User: The target is a DUF960 domain-containing protein from Eubacteriales, possibly just one domain of it, and the binder is a 72-residue minibinder.

Target sequence: MFQNDRYMTCGIKHDINEKNPVTFLLLWNLIDEMEVDENKKDYLQIFVLRAKFDKKNLQEIVHMQEKPPYKKVHRYFTEIPIDAKVYAIDDGEHSTMLLAEEY

Starting binder: VRLKKGARRRKYFPVKLALEAASPKLFRWLFNILRRFLDRNPDDFFLDEETFKALVRILIRLIKERRRRRRR

Where do they meet?

Model: The site spans the target's strand residues R6 to M8, a helical face including V22, L25 and N29, and another strand carrying Y76 and F77. The binder lays a loop along the first strand and sets helices against the helical face. Every structure and outcome here is a prediction, with no affinity measurements behind it. Each design is compared with the parent, the best one so far.

User: The binder's loop residue P14 rests on the target's Y7. What does P14V do?

Model: It comes out far behind in the prediction, with no reliable pose. Proline restricts the backbone, so it may hold the loop in shape for its neighbors to hydrogen-bond with the target's strand.

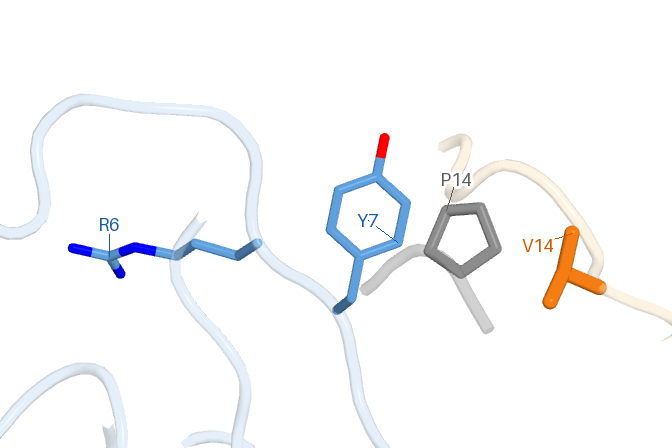
P14V laid onto the parent's pose near target R6 and Y7, with the old side chain gray, the new one orange and target residues blue. Only one of the repeated predictions is pictured each time, with dashes for its possible hydrogen bonds; the discussion ignores those that don't recur across predictions.

User: I58, in the binder's fourth helix, touches the target's L25, L26 and N29. How about I58L?

Model: The prediction puts it far ahead, making it the parent. L58 contacts the target's L25, while binder E20 and L55 gain contacts with target L25 and Y76. Leucine branches farther from the backbone and suits helices well, which may let the surrounding interface settle.

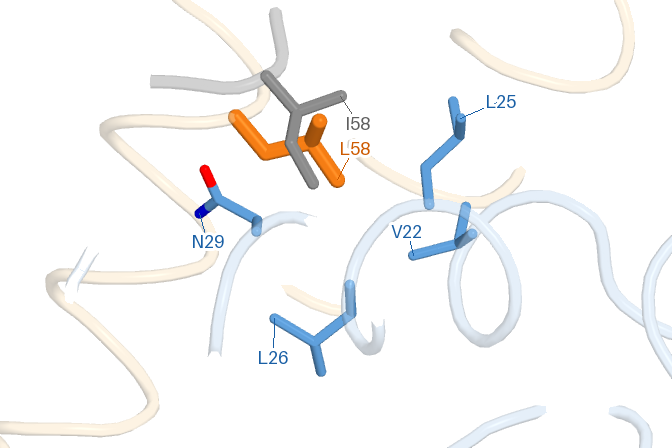
I58L beside target L25, L26 and N29.

User: Next, P14S with I33V. The proline touches target Y7, and I33, in the third helix, meets target V22, Y76 and T78.

Model: This design falls far behind. S14 only grazes the strand, and V33 has no lasting contact. A looser loop and an underfilled hydrophobic patch could both contribute.

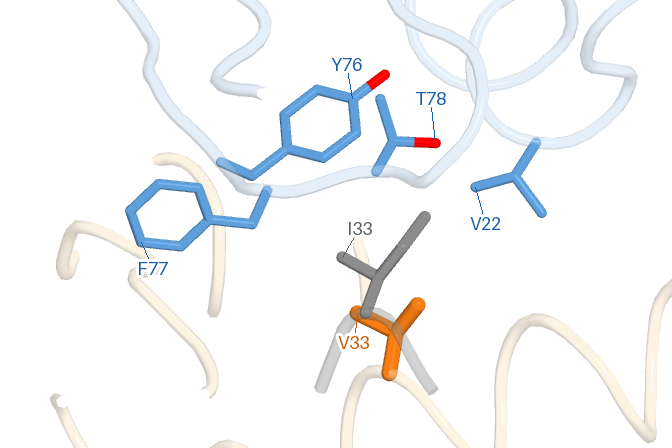
I33V near target V22, Y76 and T78.

User: What about F13H with P14N? Beside the proline on target Y7, F13 lies against target M8, T9, C10 and K13, and shares a backbone hydrogen bond with M8.

Model: The pair comes out behind. H13 keeps that bond but loses the target's T9, and N14 still touches Y7. Greater polarity or loop flexibility may be responsible.

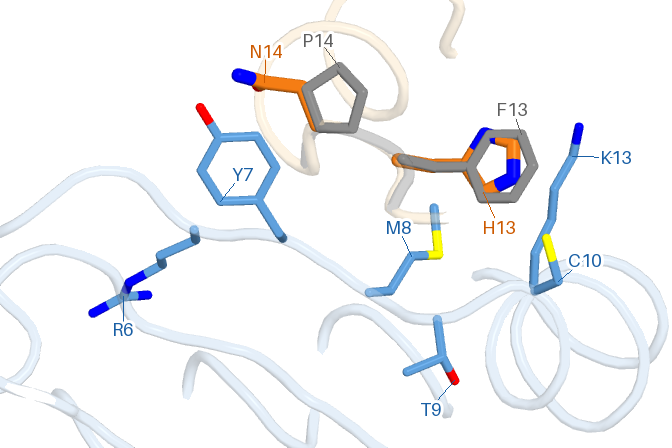
F13H and P14N along target R6 to C10 and K13.

User: Now E20W with F46N. E20, in the second helix, hydrogen-bonds to target N17 and touches L25. The loop residue F46 rests on target L58, R75 and F77.

Model: These come out ahead, and both carry forward. W20 keeps a bond to the target's N17 and spreads across M8, N17, F24 and L25. N46 makes no stable contact, but nearby binder D44 gains a salt bridge to target K56 and touches F77. Tryptophan plausibly suits this largely nonpolar patch while still donating a hydrogen bond, though neither edit is isolated.

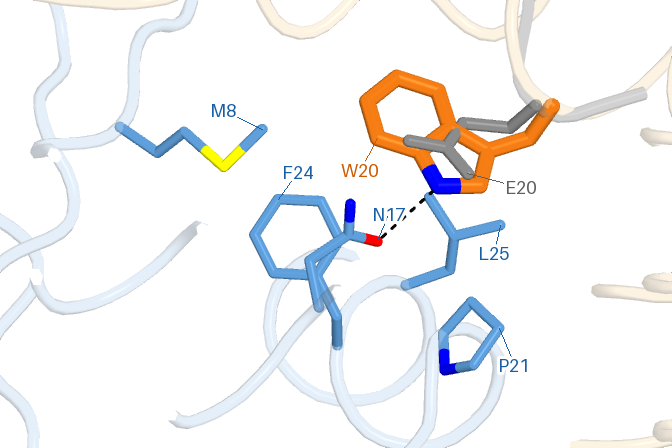
E20W among target M8, N17, F24 and L25.

User: The binder's W29, in the third helix, touches target N20 and I80, and L62, in the fourth, touches target L25. What follows from W29Y with L62Y?

Model: The prediction drops far behind the parent. Y29 meets the target's V22 instead, and Y62 has no persistent partner. The smaller ring at 29 may not span the same gap, and tyrosine may fit poorly at 62.

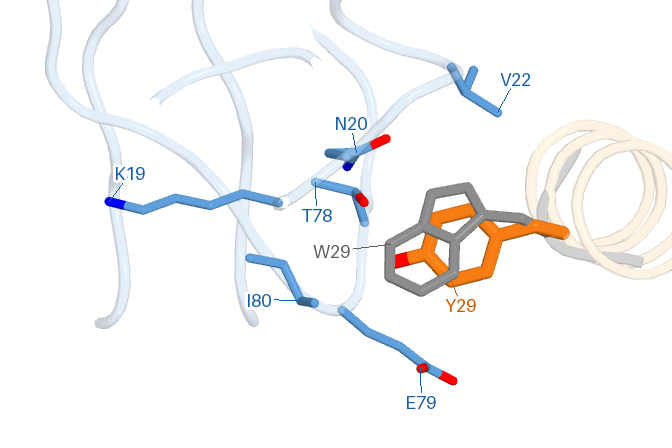
W29Y near target N20, V22 and I80.

User: And Y12F with R61K? The loop's Y12 sits on target Y7, T9 and T96. R61, in the fourth helix, hydrogen-bonds to target N29 and forms a salt bridge with D32.

Model: This design comes out ahead and becomes the parent. F12 and K61 keep all those interactions, while binder D44 stops packing against target K56. The contacts don't explain the gain, but they suggest that an aromatic ring at 12 and a positive charge at 61 are sufficient.

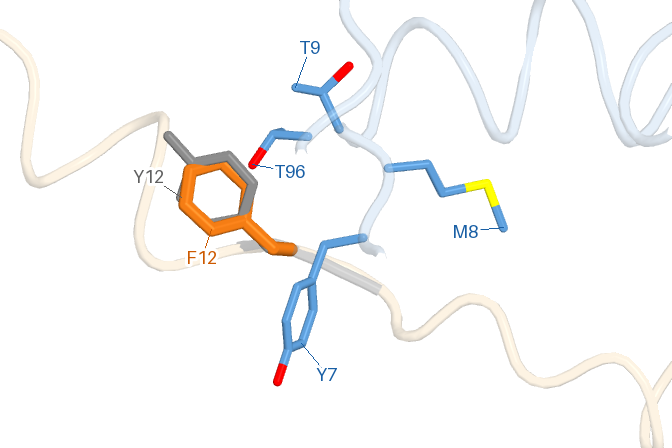
Y12F against target Y7, T9 and T96.

User: Next are R2Y and V15W. R2, in the first helix, has no regular contact. V15, in the loop, shares a backbone hydrogen bond with target R6 and nestles among R6, Y7, M8, F24 and W28.

Model: They finish far behind. Y2 brushes the target's E102 and Y103, and W15 touches only R6. The backbone bonds from binder positions 13 and 15 both disappear, suggesting that tryptophan is too bulky and displaces the loop.

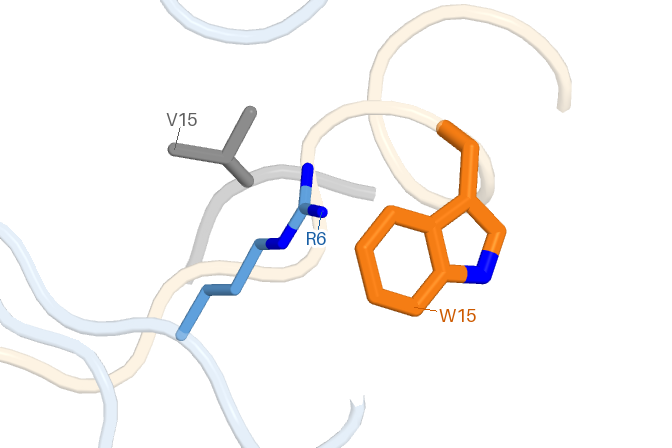
V15W near target R6, with the parent laid onto the new pose.

User: The binder's R8, also in the first helix, has no settled contact. How does R8Y fare?

Model: It comes out behind, although Y8 reaches the target's I89, L98 and Y103. The contacts leave this unexplained; touching more of the target need not improve a design.

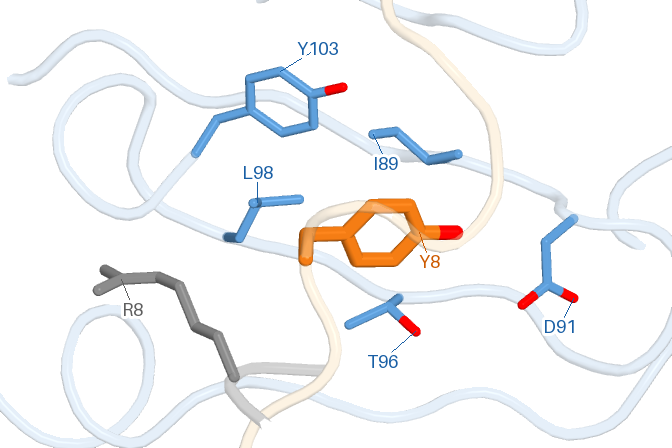
R8Y near target I89, L98 and Y103, with the parent laid onto the new pose.

User: What about P14S alone, replacing the proline on target Y7?

Model: The prediction places it behind. S14 still touches Y7, so proline's value probably lies in shaping the backbone. The earlier, larger drop hints that I33V carries its own cost, although the parents differ.

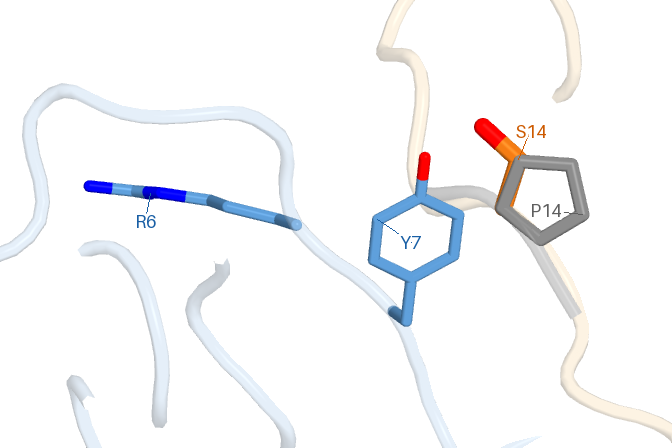
P14S beside target R6 and Y7.

User: Now R8Y with P24E, in the third helix. Neither original residue keeps contact with the target.

Model: This also trails the parent. Y8 touches the target's I89 and Y103, while E24 finds no partner. The result resembles R8Y alone, so P24E offers no evident rescue.

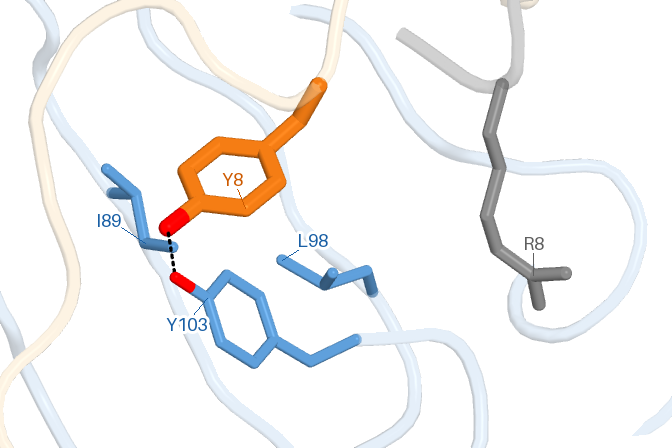
R8Y near target I89 and Y103, with the parent laid onto the new pose.

User: The binder's L26, in the third helix, covers target P21, V22 and L25, and K61 bonds with target N29 and D32. What do L26Y and K61Y do?

Model: Together they come out far behind. Y26 loses the target's V22, and Y61 has no stable contact. Binder W20 also loses its hold on target M8 and its bond to N17. Crowding at 26 and the missing charge at 61 are both plausible causes.

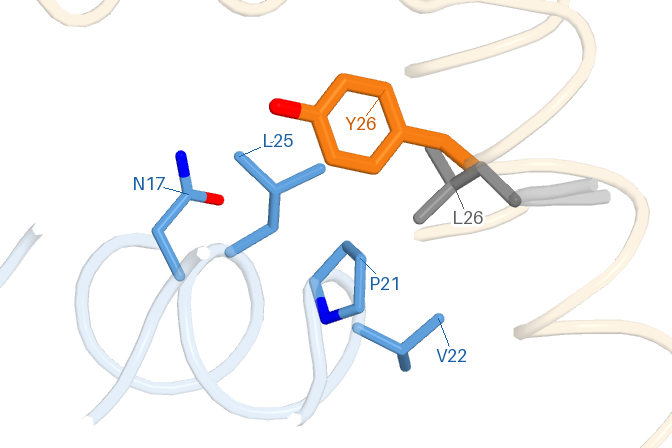
L26Y near target P21, V22 and L25.

User: How about V15S, at the valine between the target's first strand and its F24 and W28?

Model: It lands far behind. S15 keeps no steady contact, not even the backbone bond, and new hydrogen bonds from binder K4 and T51 don't compensate. Serine is probably too small and polar to anchor the loop.

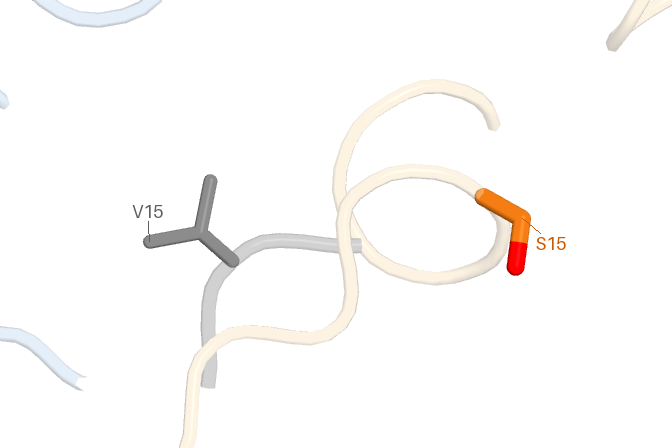
V15S with the parent laid onto the new pose and no target residue close enough to draw.

User: I33 contacts target V22, Y76 and T78. What happens with I33F?

Model: The prediction leaves it far behind. F33 touches only Y76, and binder L17, W29 and R36 lose interactions too. Together with the valine design, this suggests a space suited to isoleucine's size and shape.

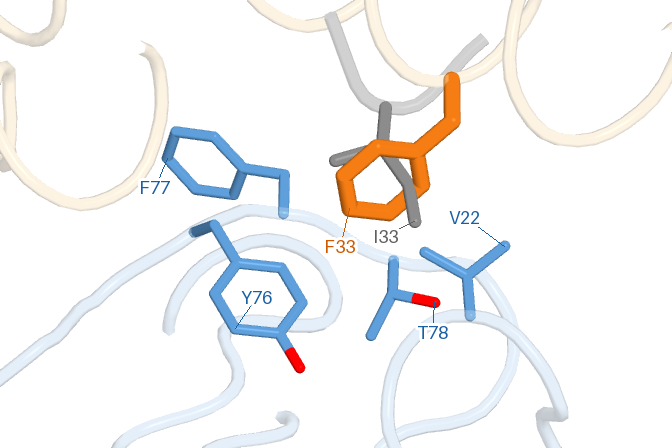
I33F near target V22, Y76 and T78.

User: Next, R9Y with W20Y. R9, in the first helix, has no consistent contact. W20 covers target M8, N17, F24 and L25, and bonds to N17.

Model: This comes out about level, and the parent stays. Y9 has no steady partner. Y20 keeps the bond and trades the target's M8 for P21, so another aromatic hydrogen-bond donor seems able to serve here.

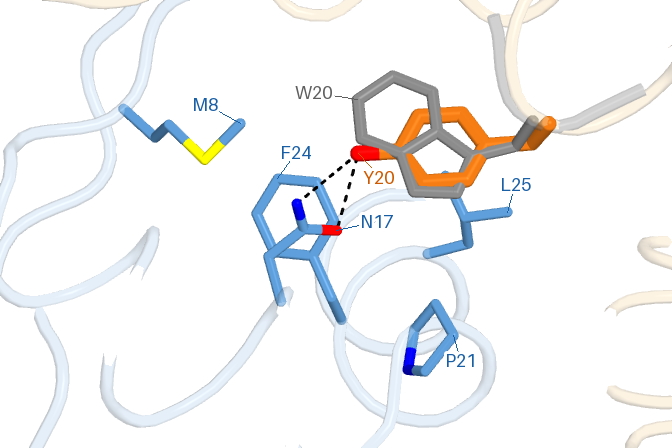
W20Y among target M8, N17, P21, F24 and L25.

User: And V15T, where valine touches target R6, Y7, M8, F24 and W28?

Model: It comes out behind, though by less than serine. T15 retains the backbone bond and packs against the target's R6 and F24, but loses the others. Threonine has valine's shape, so its hydroxyl is the likely mismatch in this hydrophobic pocket.

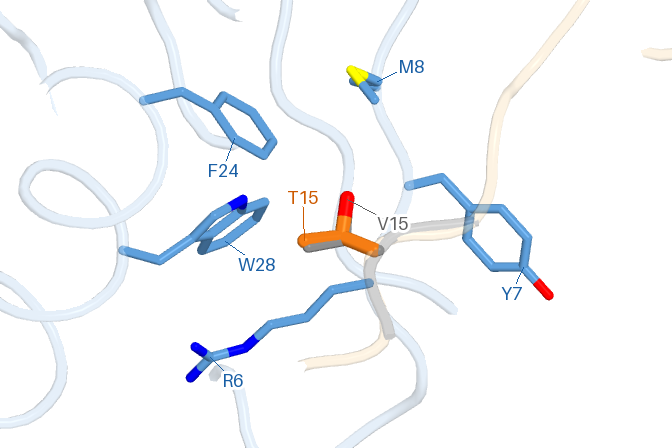
V15T among target R6, Y7, M8, F24 and W28.

User: The loop's D44 forms a salt bridge with target K56 and touches F77, while K61 bonds with target N29 and D32. What about D44T with K61R?

Model: The design falls behind. R61 keeps both interactions, but T44 has no lasting contact. Binder R36 swaps its bond to the target's K56 backbone for a salt bridge with E79. Losing D44's charge may matter, though the return to arginine could also contribute.

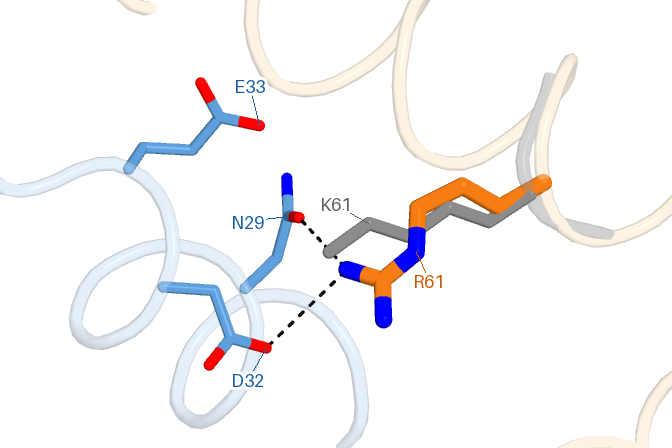
K61R beside target N29, D32 and E33.

User: Now W20L with A54L. W20 covers the target patch around N17 and F24, and A54, in the fourth helix, hydrogen-bonds through its backbone to target N29.

Model: They come out behind. L20 merely skims the target's L25, and L54 touches E33 without the bond to N29. Leucine at 20 lacks both a broad ring and a side-chain donor, a likely cost, but A54L may share the blame.

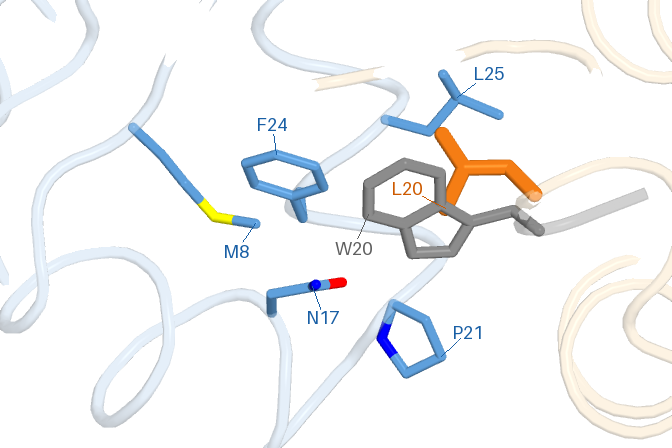
W20L near target M8, N17, F24 and L25.

User: What about L26E with R57E? Binder L26 covers target P21, V22 and L25. R57, in the fourth helix, lies against target E33 and forms a salt bridge with it.

Model: The prediction puts this far behind, with no dependable pose. One glutamate would face a hydrophobic patch and the other a like charge, so either could disrupt the interface.

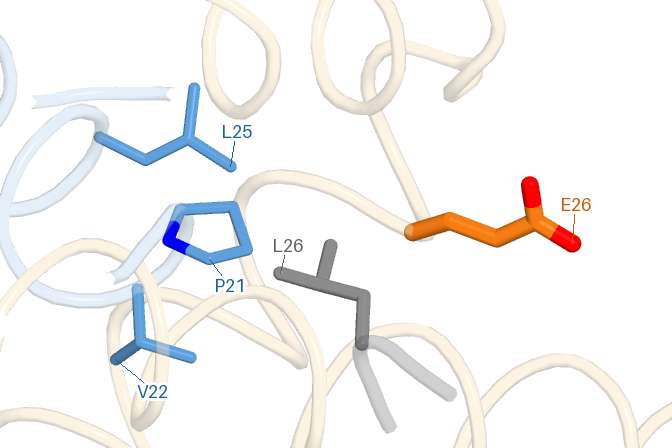
L26E laid onto the parent's pose near target P21, V22 and L25.

User: Which design is best overall?

Model: The one carrying I58L, E20W, F46N, Y12F and R61K. It comes out far ahead of the start, with a confidently predicted interface.

Final binder: VRLKKGARRRKFFPVKLALWAASPKLFRWLFNILRRFLDRNPDDFNLDEETFKALVRLLIKLIKERRRRRRR

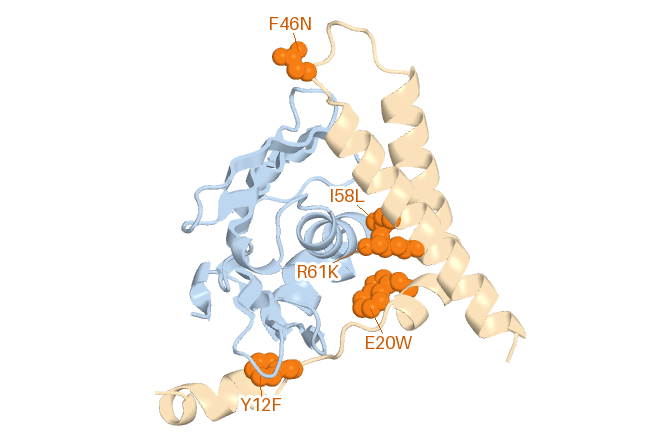
The final complex, with the target pale blue, the binder pale orange and side chains that differ from the start as orange spheres.

User: So what does this target want from a binder?

Model: The predictions favor a loop paired with the target's first strand through backbone bonds from binder F13 and V15. That loop does best with an aromatic ring at 12, proline at 14 and a compact, nonpolar valine at 15.

Across the target's helical face, they favor tryptophan or tyrosine at binder position 20, isoleucine at 33 and leucine at 58. Binder L26, W29 and L62 also look worth keeping, though they change only in paired edits. Around this core, the favored design matches charges, with binder R57, K61 and D44 facing target E33, D32 and K56.

They argue against replacing the proline, putting bulky or polar side chains at 15, resizing 33 or removing those charge pairs. Reaching for extra surface with tyrosines in the binder's first helix brings no predicted benefit.